User: How does this nanobody sit on its target, a DUF1344 domain-containing protein from Stappiaceae?

Target: MNFIARMTALALSAMIATSAIAGESEGHIVNIDNENATISLSDGQTYLIPVDFYVDDLQPGMKVRVVFDEEGGQKVLADLQIEE

Starting nanobody: QVQLVESGGGSVQAGGSLRLSCAASGSTFSKYNMGWYRQAPGKQRELVAAISSSGRTDYADFVKGRFTISRDNAKNTVYLQMNSLKPEDTAVYYCKASRSVSPYYYDEDGYWGQGTQVTVSS

Co-folded model of the target and the binder:
Amino acid sequence: MNFIARMTALALSAMIATSAIAGESEGHIVNIDNENATISLSDGQTYLIPVDFYVDDLQPGMKVRVVFDEEGGQKVLADLQIEE
Amino acid sequence: QVQLVESGGGSVQAGGSLRLSCAASGSTFSKYNMGWYRQAPGKQRELVAAISSSGRTDYADFVKGRFTISRDNAKNTVYLQMNSLKPEDTAVYYCKASRSVSPYYYDEDGYWGQGTQVTVSS
């Protein structure tokens, strides 16, 4: 046993756990899919909307800025701000 | 830009009530999502309550039904009614206005008031 081997295993778990990538993007809303809880932006990407978000004011055509986490090819919104 | 002014803070005995107000000026209040946050010494600022532009409300778990957030768009004002106050509610309370749709996302892009002190004595 040695710390390097244990730290490598912990670092491997931490490196695997860091596969989630935070990102930012902006664009206008192209589509809102209420059935799947997703929003598509003009950046060509589709984002999952958390259930706690205030979505009642969102409409296609709005300019927005998003912050998201990415896990296994799925982009999950951390925030969405309506631009003026 | 939006300017926010809090009022209604002060000292009260445990079990008492206070009503905080946050008056907004400078921009159209009705389109903003509003929130109350608090910060005790040595702690991070934390969400207390939020109210969306359409009136949907959310509360932090520690509120446990003791506080009520509301808004009056005609007066450009948001309120926090605080009942059954406890010493652990002692903090500076801040009002926030944001175009963010996440009630719990802390970001620097919102507008913040200067805060009002709430002190609850046992």

Advisor: The structures and binding effects here are all computed, not measured. Numbering runs sequentially along each chain, without an antibody scheme.

The binder's CDR3 loop makes backbone hydrogen bonds from Val101 to target Tyr54 and Leu80, and from Arg99 to target Ile82. Binder Asn33 in CDR1, Ser52 and Arg56 in CDR2, and Pro103 in CDR3 gather around target Tyr54.

User: Would Tyr105Lys make the binder better?

Advisor: Tyr105, in CDR3, rests against target Ala78 and Asp79. The mutant looks worse in the prediction. Lysine only grazes Ala78, and binder Asp107 loses its hydrogen bond to target Gln81. A flexible chain probably cannot replace the ring's broad surface.

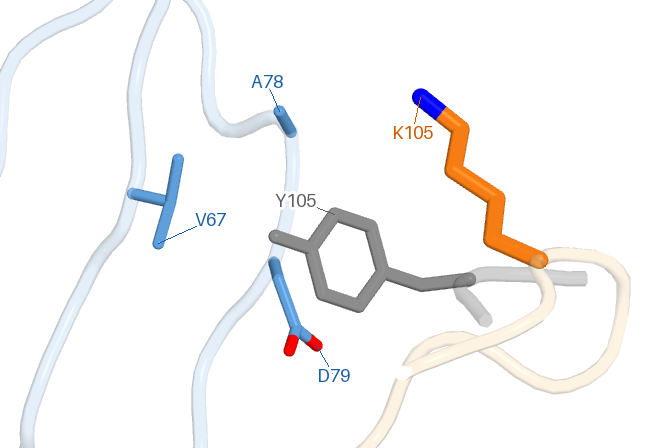
Tyr105Lys is shown with the old side chain gray, the new one orange, and target Val67, Ala78 and Asp79 blue. Dashes in these pictures mark polar contacts in a single prediction; some don't hold up in repeat predictions, and the text doesn't count them.

User: Does Asn33His with Val101Ala favour or disfavour binding?

Advisor: Both positions touch target Tyr54, and Val101 also meets target Phe53, Leu80 and Ile82. The pair is predicted to disfavour binding. Histidine still touches Tyr54, while alanine keeps the backbone bonds but loses packing against Tyr54 and Ile82. Reduced hydrophobic contact is a plausible cause, though neither replacement is isolated.

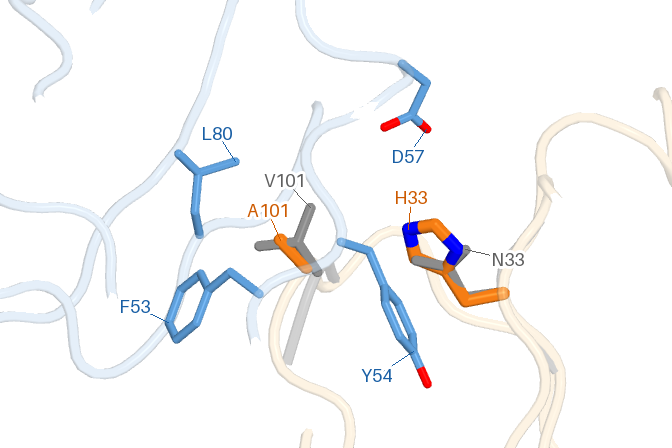
Val101Ala and Asn33His appear near target Phe53, Tyr54, Asp57 and Leu80, with the old binder overlaid on the new pose.

User: What is the expected effect of Tyr32Ala with Tyr105Asp?

Advisor: Tyr32, in CDR1, has no consistent target contact, while Tyr105 covers target Ala78 and Asp79. Binding is expected to diminish. Neither new residue holds a contact, although binder Pro103 gains target Phe53. Losing the ring and placing an acid near Asp79 may hurt, but Tyr32Ala could contribute.

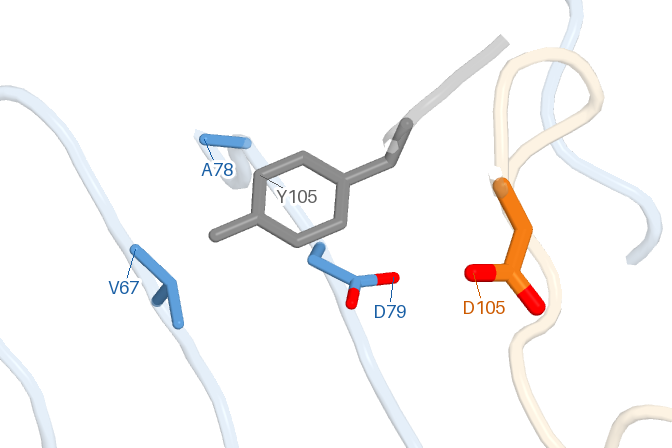
Tyr105Asp is shown with target Val67, Ala78 and Asp79.

User: Would Ala50Ile improve things?

Advisor: Ala50, in CDR2, just brushes target Tyr54. The replacement probably weakens binding. Isoleucine packs against Tyr54, but binder Asp58 loses its hydrogen bond there and binder Val101 loses target Ile82. The added bulk seems to disturb neighbouring contacts.

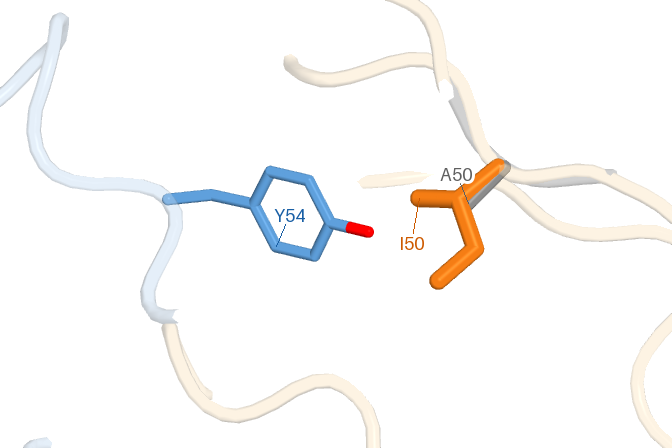
Ala50Ile appears beside target Tyr54, with the old binder overlaid on the new pose.

User: Comment on whether Arg56Ser with Ser100Gly favours binding.

Advisor: Arg56 lies against target Tyr54, and Ser100 in CDR3 hydrogen-bonds to target Asp79. The pair is predicted to disfavour binding strongly, and the binder cannot be placed reliably. Lost side-chain contacts or a looser loop could be responsible.

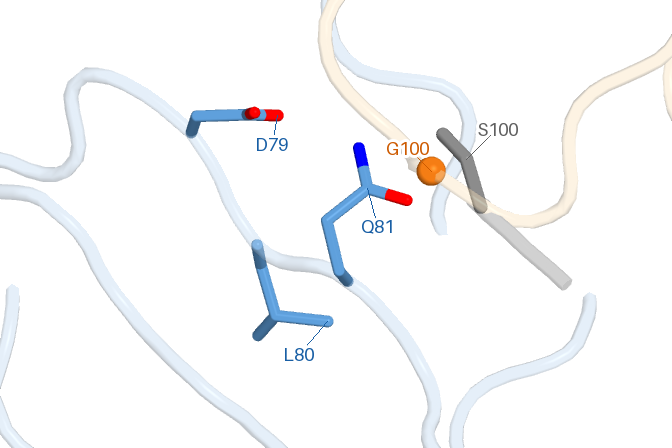
Ser100Gly is shown with target Asp79, Leu80 and Gln81.

User: What should I expect from Tyr105Ser with Asp109Glu?

Advisor: Tyr105 contacts target Ala78 and Asp79, while Asp109 in CDR3 skims target Gln81. Expect diminished binding. Glutamate forms a salt bridge with target Arg65, but serine hardly reaches Asp79. Every mutant lacking Tyr105 has fared worse, suggesting its ring matters.

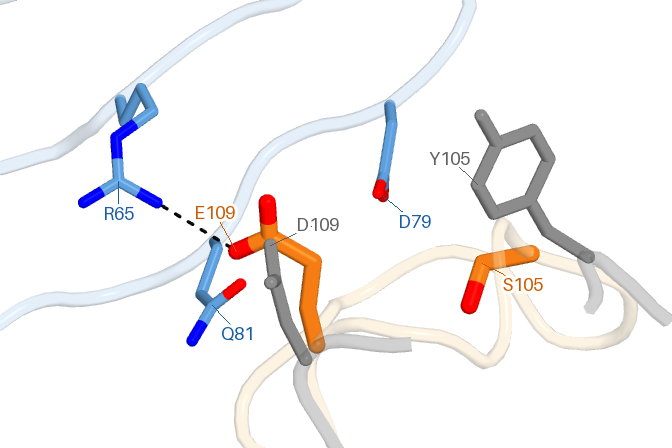
Tyr105Ser and Asp109Glu appear with target Arg65, Asp79 and Gln81, with the old binder overlaid on the new pose.

User: Would Asp58Pro with Tyr104Arg make a better binder?

Advisor: Asp58 in CDR2 hydrogen-bonds to target Tyr54, and Tyr104 in CDR3 grazes target Asp52. The prediction is yes, making this the best design so far and the base for further replacements. Proline packs against Tyr54, and arginine forms a salt bridge with Asp52. Nonpolar packing, charge pairing or both may explain the gain.

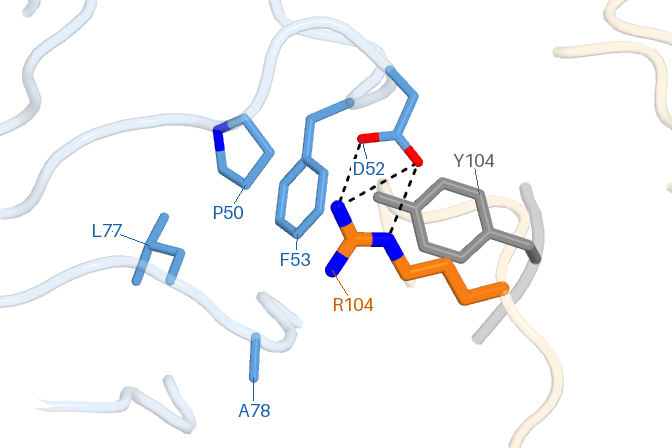
Tyr104Arg is shown with target residues including Asp52, Phe53 and Ala78.

User: Does Ile51Leu favour or disfavour binding?

Advisor: Ile51, in CDR2, scarcely meets target Tyr54. The replacement strongly disfavours predicted binding. Leucine has no lasting target contact, binder Val101 loses target Leu58, and binder Pro103 gains target Asp52. These small changes do not explain so large a drop.

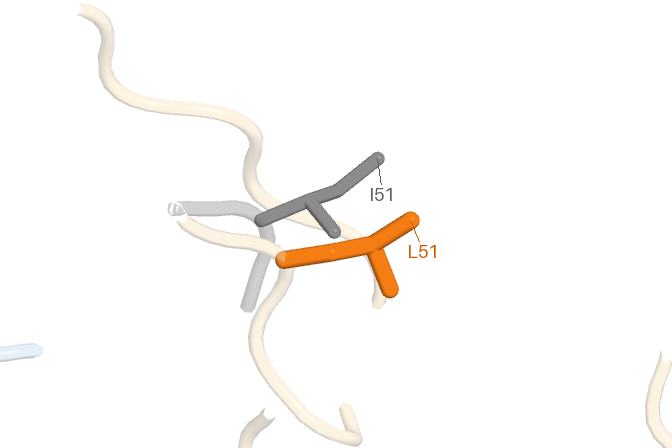
Ile51Leu is shown with no target residue close enough to draw.

User: What is the expected effect of Ser102Asn?

Advisor: Ser102, in CDR3, sits against target Phe53. The replacement is expected to enhance binding and is carried forward. Asparagine keeps that contact and hydrogen-bonds to the backbone of target Ala78. The amide's extra reach probably accounts for the gain, even though binder Val101 loses target Leu58.

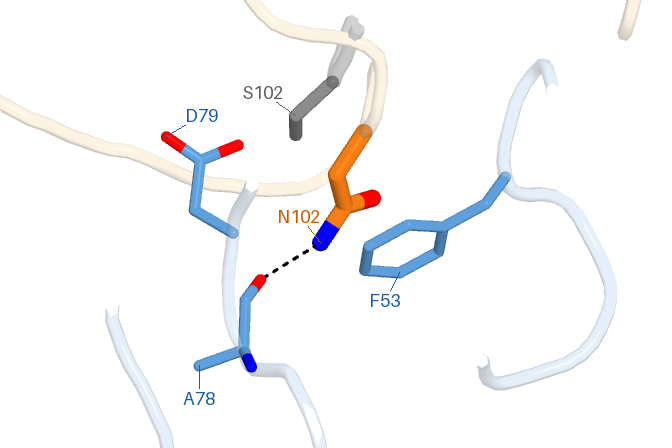
Ser102Asn is shown with target Phe53, Ala78 and Asp79.

User: Would Asn33Ile help?

Advisor: Asn33 leans on target Tyr54. The modelled mutant looks far worse. Isoleucine still touches Tyr54, but the pose shifts: binder Ser52 and Ser53 gain hydrogen bonds to target Asp57, while binder Tyr105 leaves target Ala78. A branched side chain may fit poorly here.

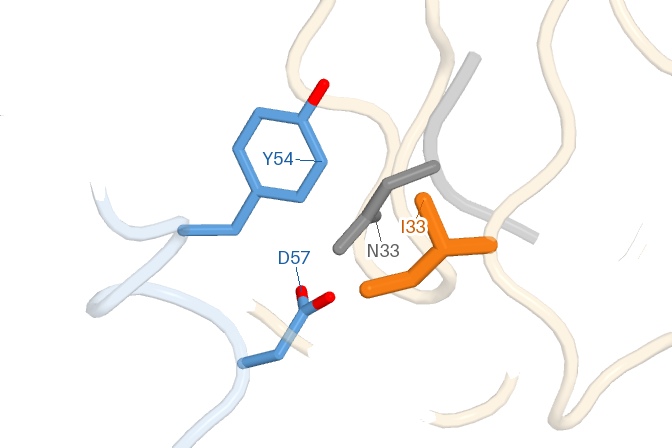
Asn33Ile is shown with target Tyr54 and Asp57.

User: Does Lys31Arg favour binding?

Advisor: Lys31, in CDR1, lightly touches target Glu84. The replacement is predicted neither to help nor to hurt, so lysine stays. Arginine forms a salt bridge with Glu84, but probably adds little where a positive charge already exists.

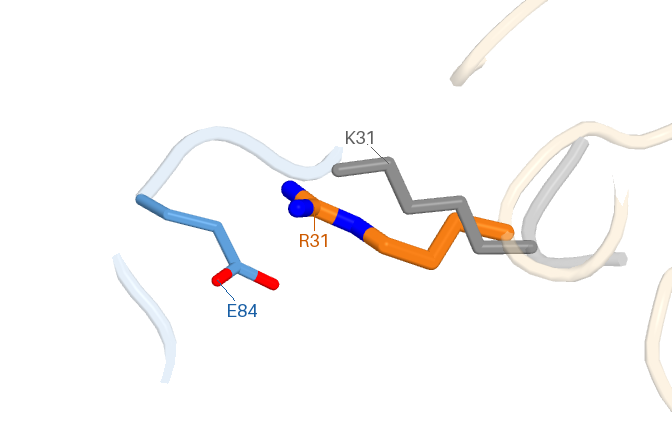
Lys31Arg is shown with target Glu84.

User: What should Arg99Glu do to binding?

Advisor: Arg99 packs against target Ile82 and shares a backbone hydrogen bond with it. Binding is expected to fall sharply. Glutamate only skims target Leu80 through Glu83, and binder Arg56 loses target Tyr54. Repulsion from the target's acidic end may undo the backbone pairing.

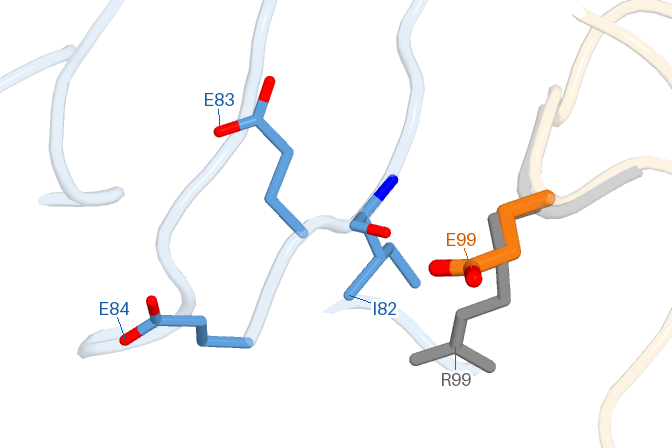
Arg99Glu is shown with target Ile82, Glu83 and Glu84.

User: Would Ser52Asp with Pro103Ala be better?

Advisor: Both original residues press against target Tyr54. The prediction is far worse, with no trustworthy pose to inspect. An acid near target Asp57 or the loss of proline's rigidity might be responsible.

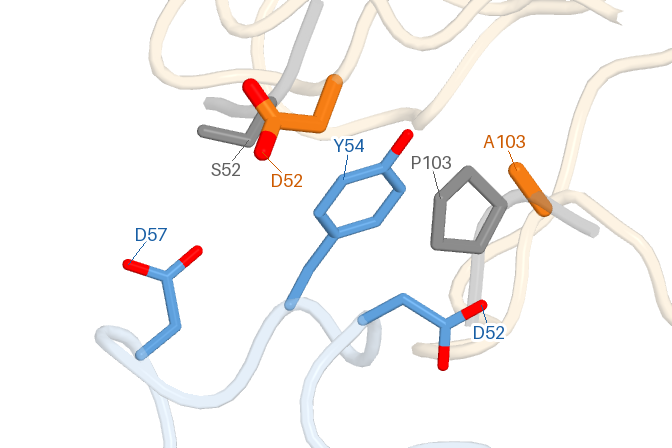
Ser52Asp and Pro103Ala are shown with target Asp52, Tyr54 and Asp57.

User: Comment on whether Val101Phe with Asp109Asn favours binding.

Advisor: In the best design so far, Val101 contacts target Phe53, Tyr54, Leu80 and Ile82, and Asp109 forms a salt bridge with target Arg65. Predicted binding is about unchanged, and neither replacement is kept. Phenylalanine additionally reaches target Asp57 and Leu58, but the salt bridge disappears and binder Arg99 loses its hold on Ile82. Gains and losses may cancel.

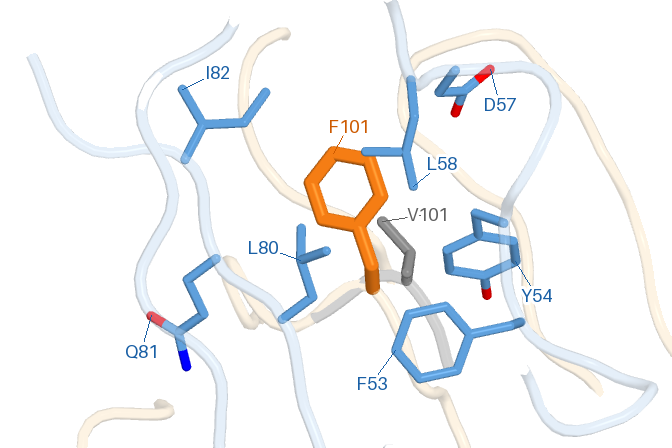
Val101Phe is shown with target residues including Phe53, Tyr54, Leu58, Leu80 and Ile82.

User: What is the expected effect of Tyr106Ile?

Advisor: Tyr106, in CDR3, has no stable partner on the target. The replacement is expected to enhance binding and joins the best design so far. Isoleucine packs against target Asn2, perhaps because its compact shape fits where the ring does not.

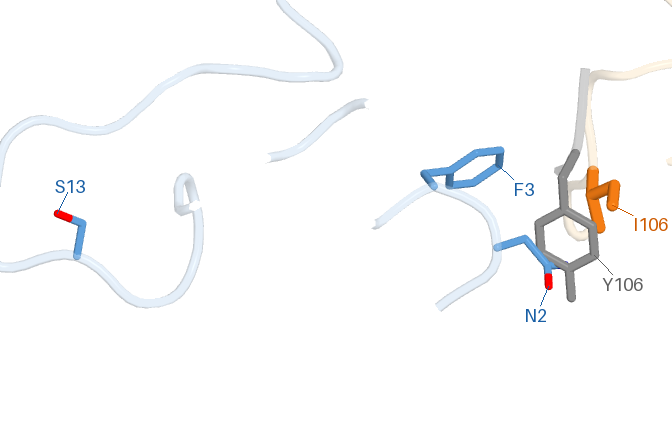
Tyr106Ile is shown with target Asn2, Phe3 and Ser13.

User: Would Arg56Val make the binder better?

Advisor: Arg56 now touches target Tyr54 and forms a salt bridge with target Asp56. Predicted binding looks about unchanged, so arginine stays. Valine retains only the Tyr54 packing, suggesting the salt bridge is dispensable.

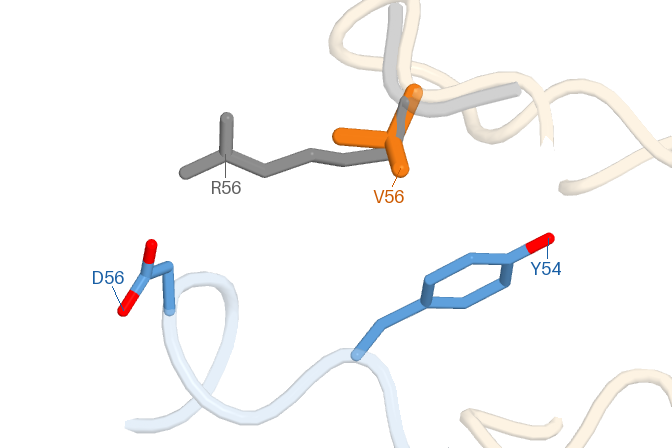
Arg56Val is shown with target Tyr54 and Asp56.

User: Which design is best overall, and what does this target want?

Advisor: The best carries Asp58Pro, Ser102Asn, Tyr104Arg and Tyr106Ile. It is predicted to bind far better than the start, with a confidently modelled interface.

Final nanobody: QVQLVESGGGSVQAGGSLRLSCAASGSTFSKYNMGWYRQAPGKQRELVAAISSSGRTPYADFVKGRFTISRDNAKNTVYLQMNSLKPEDTAVYYCKASRSVNPRYIDEDGYWGQGTQVTVSS

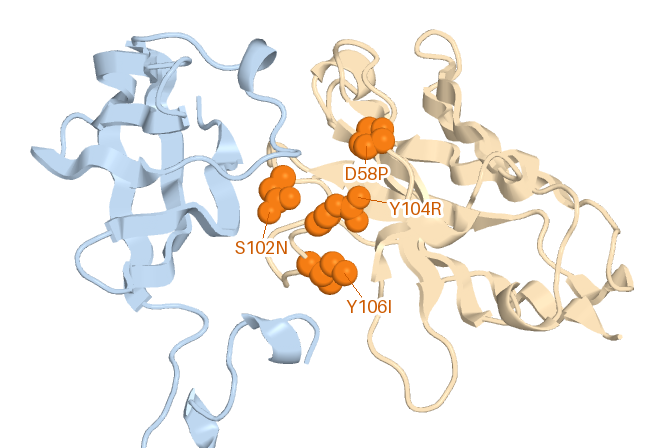
The final complex shows the target pale blue, the binder pale orange, and side chains differing from the start as orange spheres.

The predictions favour a CDR3 that pairs its backbone with the target through Arg99 and Val101, with a substantial hydrophobic side chain at 101. They also favour an amide at binder position 102, an aromatic ring at 105 and isoleucine at 106. Binder Pro58 against target Tyr54 and Arg104 opposite target Asp52 are supported as a pair.

Around target Tyr54, the predictions favour keeping binder Asn33, a small Ala50 and Ile51, and probably Ser52 and Pro103, while position 56 accepts arginine or valine. They argue against new acids facing this acidic surface, most clearly at binder position 99, and against bulk that gains one contact by disrupting others.